Client: What is the target, and where does the binder sit on it?

Consultant: It is a protein from Candidatus Wildermuthbacteria containing a tyrosine-specific protein phosphatase domain. The site spans a strand, its neighbouring loops and an adjacent helix. Every structure and binding verdict here comes from calculation, with no experiment behind it.

Client: The target sequence is: MIGIGTAKEGRQKAAEGSVFVINVAEVELNPSAHLCCPVNDGDEQKPRFSIAVLDGLATIIQEKVNEGQEVFVHCEGGLWRSPLVVAWYYKRYGNMSLAQAYEKVRKIRPNLKEVLDWMIVRP

The starting nanobody is: QVQLVESGGGLVQAGGSLRLSCAASGRSISSYSVGWFRQAQGKEREFVATIFRGVNMMYYTNSVKGRFTISRDDATNTVYLQMNSLKPEDTAIYYCAATEDSSIGLYSRESDYAYWGQGTQVTVSS

In silico complex, binder last:
Amino acid sequence: MIGIGTAKEGRQKAAEGSVFVINVAEVELNPSAHLCCPVNDGDEQKPRFSIAVLDGLATIIQEKVNEGQEVFVHCEGGLWRSPLVVAWYYKRYGNMSLAQAYEKVRKIRPNLKEVLDWMIVRP
Amino acid sequence: QVQLVESGGGLVQAGGSLRLSCAASGRSISSYSVGWFRQAQGKEREFVATIFRGVNMMYYTNSVKGRFTISRDDATNTVYLQMNSLKPEDTAIYYCAATEDSSIGLYSRESDYAYWGQGTQVTVSS
């Protein structure tokens, strides 16, 4: 099971200790996360998301899922960066397009903001 | 052929801090994913943390998350492990290790790493 949420929820999950916590935003938002990987290496006006980073995170999520480990992916607000990471995982491992993956994620994060194609770059 | 030398170990009281250094020579540390492992007396060597080559990604074992921070400084060709809120259970020989493997994974296993330092002792007294 893969959860998505805010940094506050991520800190709570990390404190409980039962889930694998991935912070995909600034390290300061959750120092107790198991994995920290800020996924936007551009600025607010020109966001930049590396395919290599998204693929790496998807592989790690799949490894934890295969181990039977519950995974929680968060950014600050849980609406933009973390939905992308989880959608990319479903695209990569779930035989679906990114658009289909976002529809799956929207069922648990209805107000998500999709990342546009031009923001996702090759390494 | 990268060579790794750990330093910064020592004796510290519980609750204290230490910063370990893993200085690389022969090659740029930026070409490697670098991990820290530790081995307490009588125990198997265990994974502590990894910083990944080519990306800003850091992974921590459960017992150190929130207390330890791994970082890299390319200008000094060195990876650091900042250890805060130290506990007697953190007492161990700490090893840094490097791999140029570009496969995607957590690099949390000894077998993931090709190059190893000789270790530095950390002792946390109660």

Numbering runs sequentially along each chain, without an antibody scheme. How do the two meet?

Consultant: The binder's CDR2 lies along the target strand, with backbone hydrogen bonds from binder Met58 and framework Tyr60 to target Cys36 and His34. Framework Asn62 and Lys65 add hydrogen bonds nearby, while CDR3 Ile104 and Leu106 rest on the target helix.

Client: What does G105L do, in CDR3?

Consultant: The prediction is essentially unchanged, so the starting design remains the running best. Glycine only grazes target Ile60 and Glu63, whereas leucine packs against both and Thr59. However, binder Ile104 loses its contacts with target Gly56 and Thr59, which may cancel the gain.

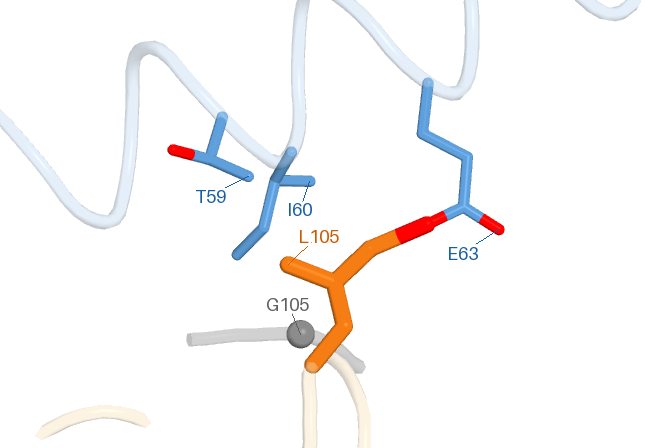
G105L beside target Thr59, Ile60 and Glu63, with the old side chain gray, the new one orange and target residues blue. The close-ups each come from a single predicted structure, whose polar contacts are dashed; the text goes by what most predictions agree on, which may be fewer bonds.

Client: And Y59F in CDR2, together with G105I?

Consultant: That variant is predicted to bind far worse and is dropped. Binder Tyr59 normally lies against target Phe20, His34 and Leu35, but the variant has no reliable placement. Either losing the hydroxyl or replacing flexible glycine with a branched residue could be responsible.

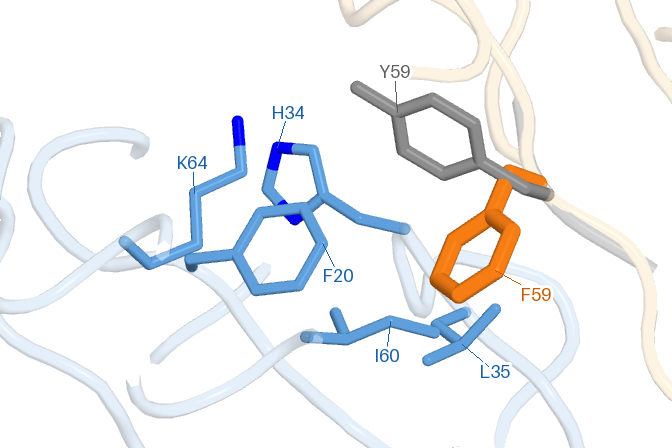
Y59F, with the variant laid onto the earlier design's pose, near target Phe20, His34 and Leu35.

Client: What about Y59W alone?

Consultant: It comes out behind in the prediction, with no dependable binding position, and is not kept. Tryptophan's larger ring system may fit poorly where tyrosine meets target Phe20, His34 and Leu35.

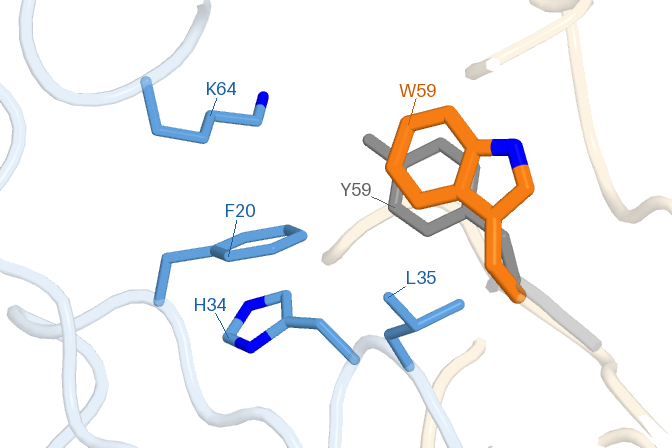
Y59W near target Phe20, His34, Leu35 and Lys64.

Client: How does M57Y in CDR2 fare with I104R in CDR3?

Consultant: The pair is predicted to bind much worse, and cannot be placed with confidence. Originally, binder Met57 touches target Leu35 and Cys37, and binder Ile104 touches target Gly56 and Thr59. A rigid ring or a new charge might disrupt these largely nonpolar contacts, but the effects cannot be separated.

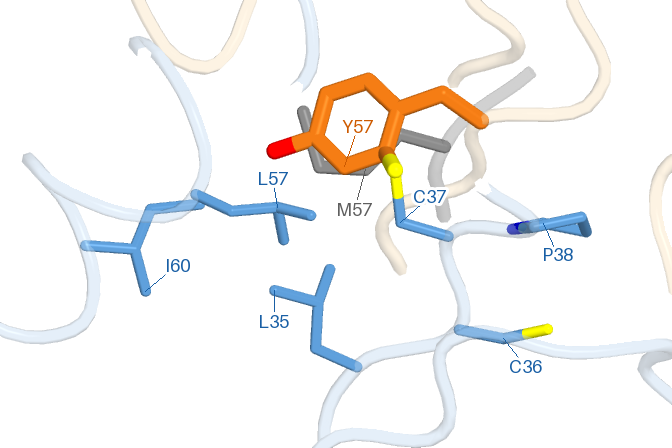
M57Y near target Leu35, Cys37, Leu57 and Ile60.

Client: What happens with V55I, in CDR2?

Consultant: It comes out ahead in the prediction and becomes the running best. Both side chains pack against Val53 on the target helix, and isoleucine's extra carbon plausibly fills that hydrophobic contact more fully. The gain comes even though binder Ile104 loses touch with target Thr59.

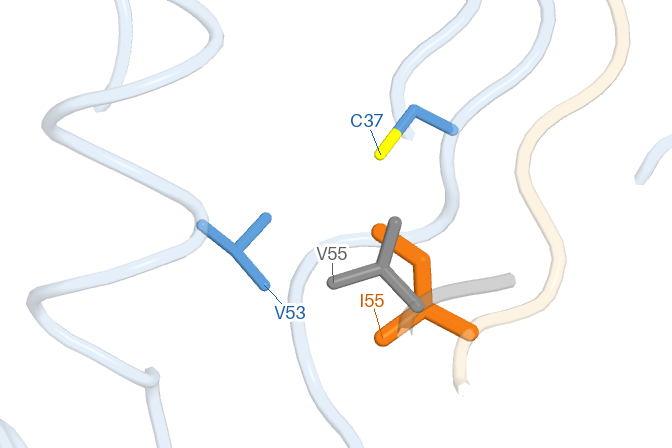
V55I beside target Cys37 and Val53.

Client: On that design, what about M57F with M58V?

Consultant: This variant falls far behind in the prediction, and its placement is uncertain. In the running best, binder Met57 nestles against target Leu35, Cys37 and Ile60, while Met58 reaches target Val27 and Cys36. Methionine's long, flexible chain may suit this surface better than a ring or a short branch, though either substitution could be the cause.

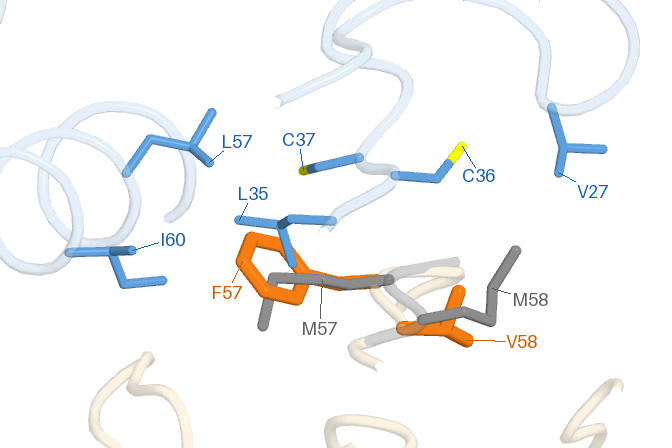
M57F and M58V near target Val27, Leu35, Cys36, Cys37 and Ile60.

Client: And N56P, also in CDR2?

Consultant: It is predicted to bind worse and is set aside. Asparagine only brushes target Cys36, Cys37 and Pro38. Proline packs against target Cys37 and Val53, and binder Met57 gains a contact with target Leu57. Added packing does not explain a loss; proline's constrained backbone may suit the loop poorly.

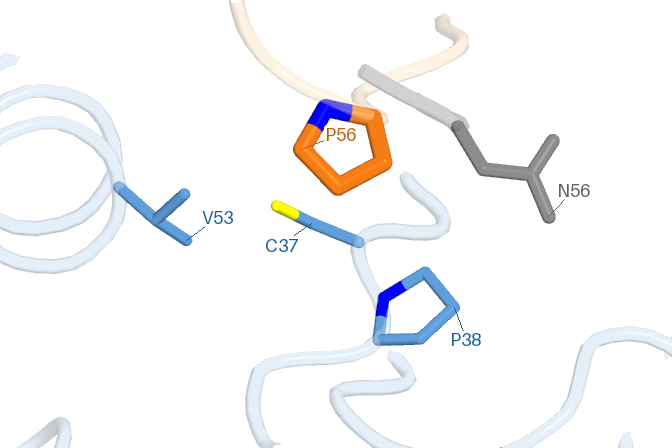
N56P beside target Cys37, Pro38 and Val53.

Client: What if N56D is combined with Y59W?

Consultant: The pair is predicted to bind far worse, with no trustworthy arrangement on the target. Aspartate brings a charge to a position near target Cys37 and Pro38, neither of which offers a countercharge. Tryptophan is already unfavourable alone in the starting design, so aspartate's share is unclear.

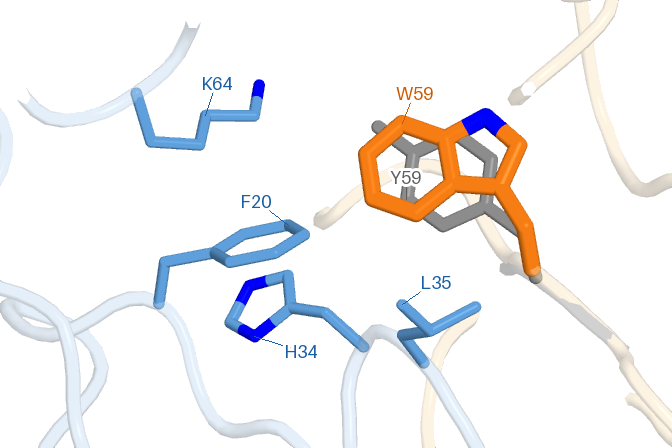
Y59W near target Phe20, His34, Leu35 and Lys64.

Client: How about I55V with N56P?

Consultant: That comes out behind in the prediction, so Ile55 and Asn56 stay. The restored valine still meets target Val53, proline rests on target Cys37, and binder Met57 again reaches target Leu57. Proline trails with either neighbour, which suggests that shortening residue 55 does not relieve its cost.

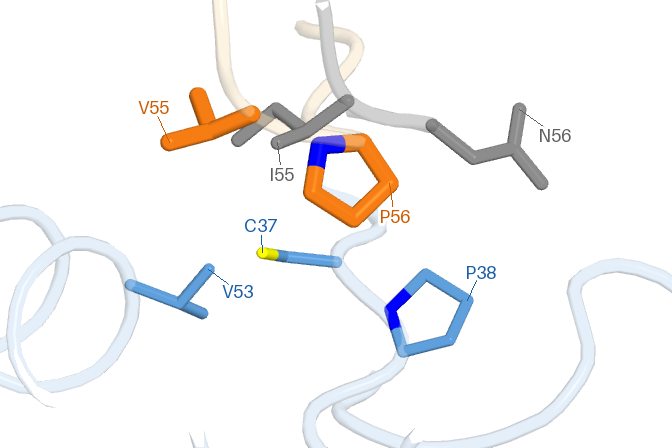
I55V and N56P near target Cys37, Pro38 and Val53.

Client: What does M58S do?

Consultant: The variant is predicted to bind worse and is discarded. Serine keeps the backbone hydrogen bond to target Cys36 but loses methionine's packing against target Val27 and Cys36. The side chain therefore seems to contribute something beyond the strand pairing.

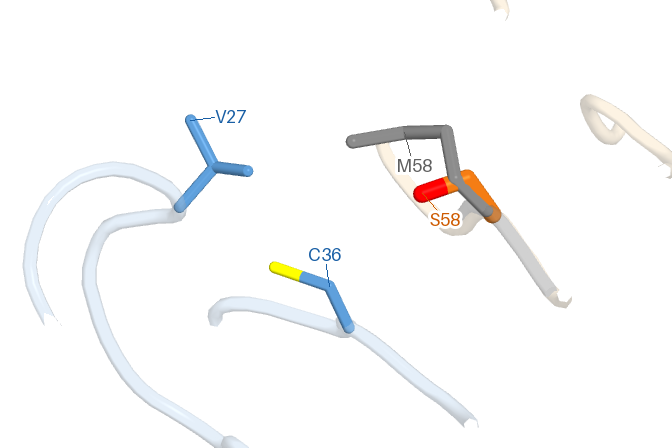
M58S beside target Val27 and Cys36.

Client: And Y107L, in CDR3?

Consultant: It lands far behind in the prediction, so tyrosine stays. Neither residue makes a lasting contact with the target, so the contacts offer no explanation. The ring may support the shape of CDR3 from within the binder.

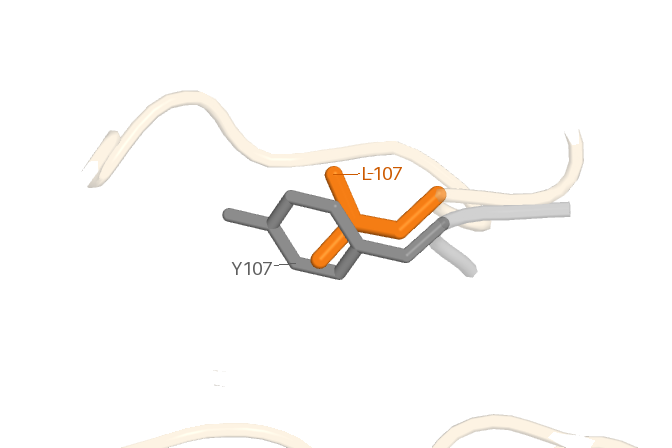
Y107L, with no target residue close enough to be drawn.

Client: What about its neighbour, L106Q?

Consultant: Glutamine is predicted to bind much worse, leaving no convincing placement, and is not adopted. Binder Leu106 touches both Leu35 on the target strand and Ile60 on the helix. A polar amide probably makes a poor partner for these hydrophobic side chains.

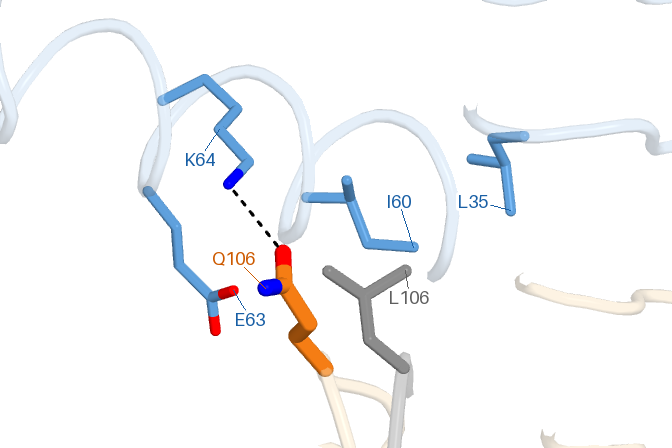
L106Q near target Leu35, Ile60, Glu63 and Lys64.

Client: How does N56T fare?

Consultant: It is predicted to bind better and joins V55I in the running best. Threonine packs against target Pro38, which asparagine only skims, although binder Ile55 loses its contact with target Val53 in this model. Threonine may offer a compact, partly nonpolar surface without proline's backbone restriction.

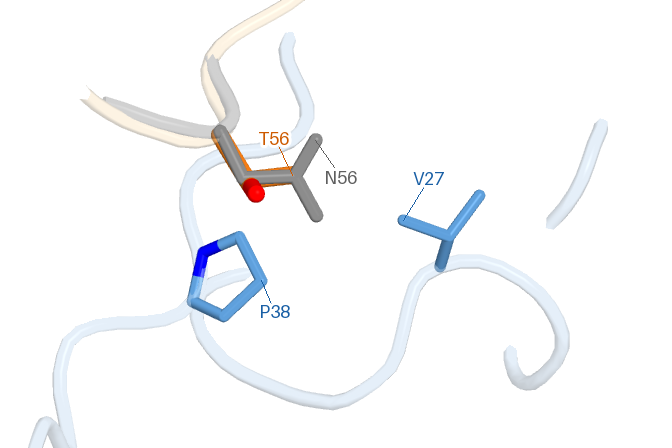
N56T near target Val27 and Pro38.

Client: What does S31D do, over in CDR1?

Consultant: The prediction hardly moves, and serine is retained. Neither side chain consistently touches the target, so the added charge presumably has little to act on.

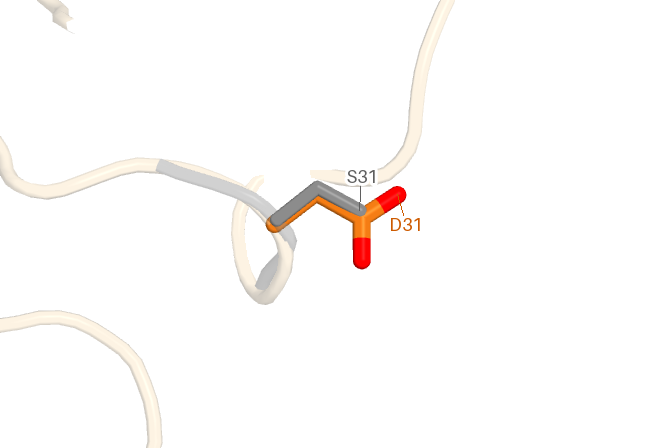
S31D, with no target residue close enough to be drawn.

Client: And G105K with S108D, both in CDR3?

Consultant: Together they come out ahead in the prediction, and both enter the running best. Lysine, like glycine, only grazes target Ile60, and residue 108 has no sustained target contact before or after. The contacts do not account for the gain. Charge or loop shape might, but neither substitution can be credited alone.

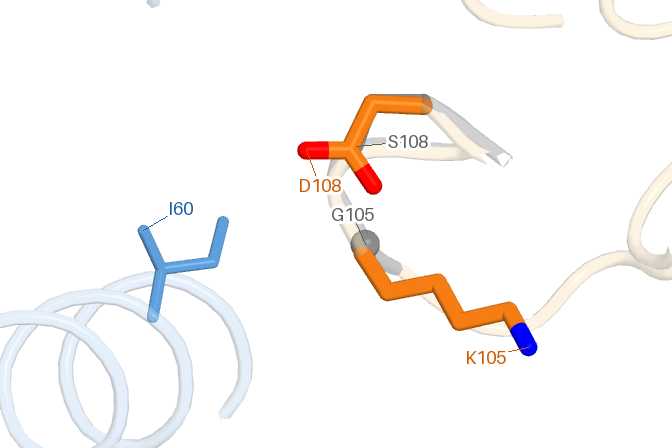
G105K and S108D, with target Ile60.

Client: What happens with Y59Q?

Consultant: It comes out about level in the prediction, so Tyr59 stays. Glutamine only brushes target His34 and Leu35 and gives up tyrosine's contact with target Phe20. The ring's packing thus appears dispensable in this design, and tryptophan's setback may reflect excess bulk.

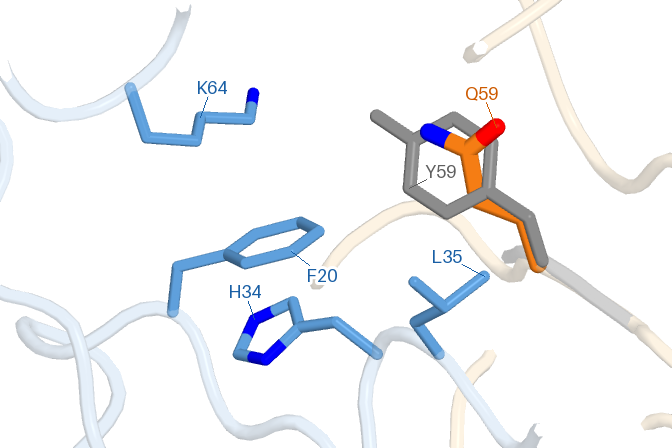
Y59Q near target Phe20, His34, Leu35 and Lys64.

Client: Which design is best overall?

Consultant: The one carrying V55I, N56T, G105K and S108D. It is predicted to bind far better than the start, with a confidently modelled interface in which binder Ile55 again touches target Val53.

Its sequence is: QVQLVESGGGLVQAGGSLRLSCAASGRSISSYSVGWFRQAQGKEREFVATIFRGITMMYYTNSVKGRFTISRDDATNTVYLQMNSLKPEDTAIYYCAATEDSSIKLYDRESDYAYWGQGTQVTVSS

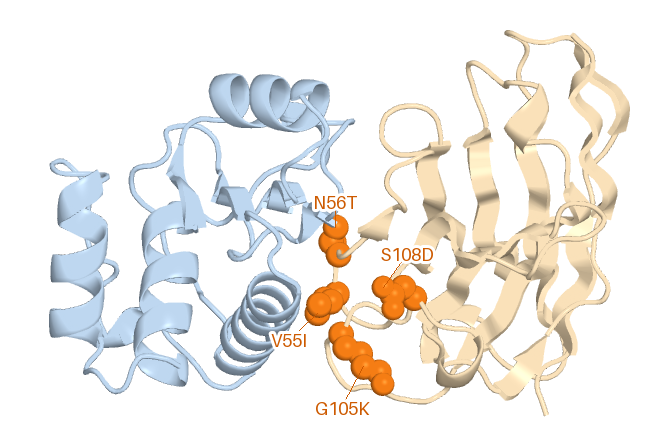
The final complex, with the target pale blue, the binder pale orange and the side chains that differ from the start as orange spheres.

Client: What does this target want from a binder?

Consultant: The predictions favor a strand-like pairing flanked by hydrophobic contacts. Binder Met58 and Tyr60 bond through their backbones to target Cys36 and His34, while binder Asn62 and Lys65 hydrogen-bond to target His34 and the Ala14 backbone.

Around that pairing, they favor isoleucine at binder position 55 against target Val53, threonine at 56 against Pro38, methionine at 58 against Val27, and leucine at 106 against Leu35 and Ile60. Binder Met57, on target Leu35 and Cys37, and Ile104, on the helix, are worth keeping, though their replacements appear only in pairs. Binder position 59 accepts tyrosine or glutamine. Tyr107 and the Lys105 and Asp108 pair are favored despite little direct contact.

The predictions argue against proline at binder position 56, serine at 58, tryptophan at 59, glutamine at 106 and leucine at 107. Extra packing alone, as with leucine at 105 or proline at 56, does not ensure better predicted binding.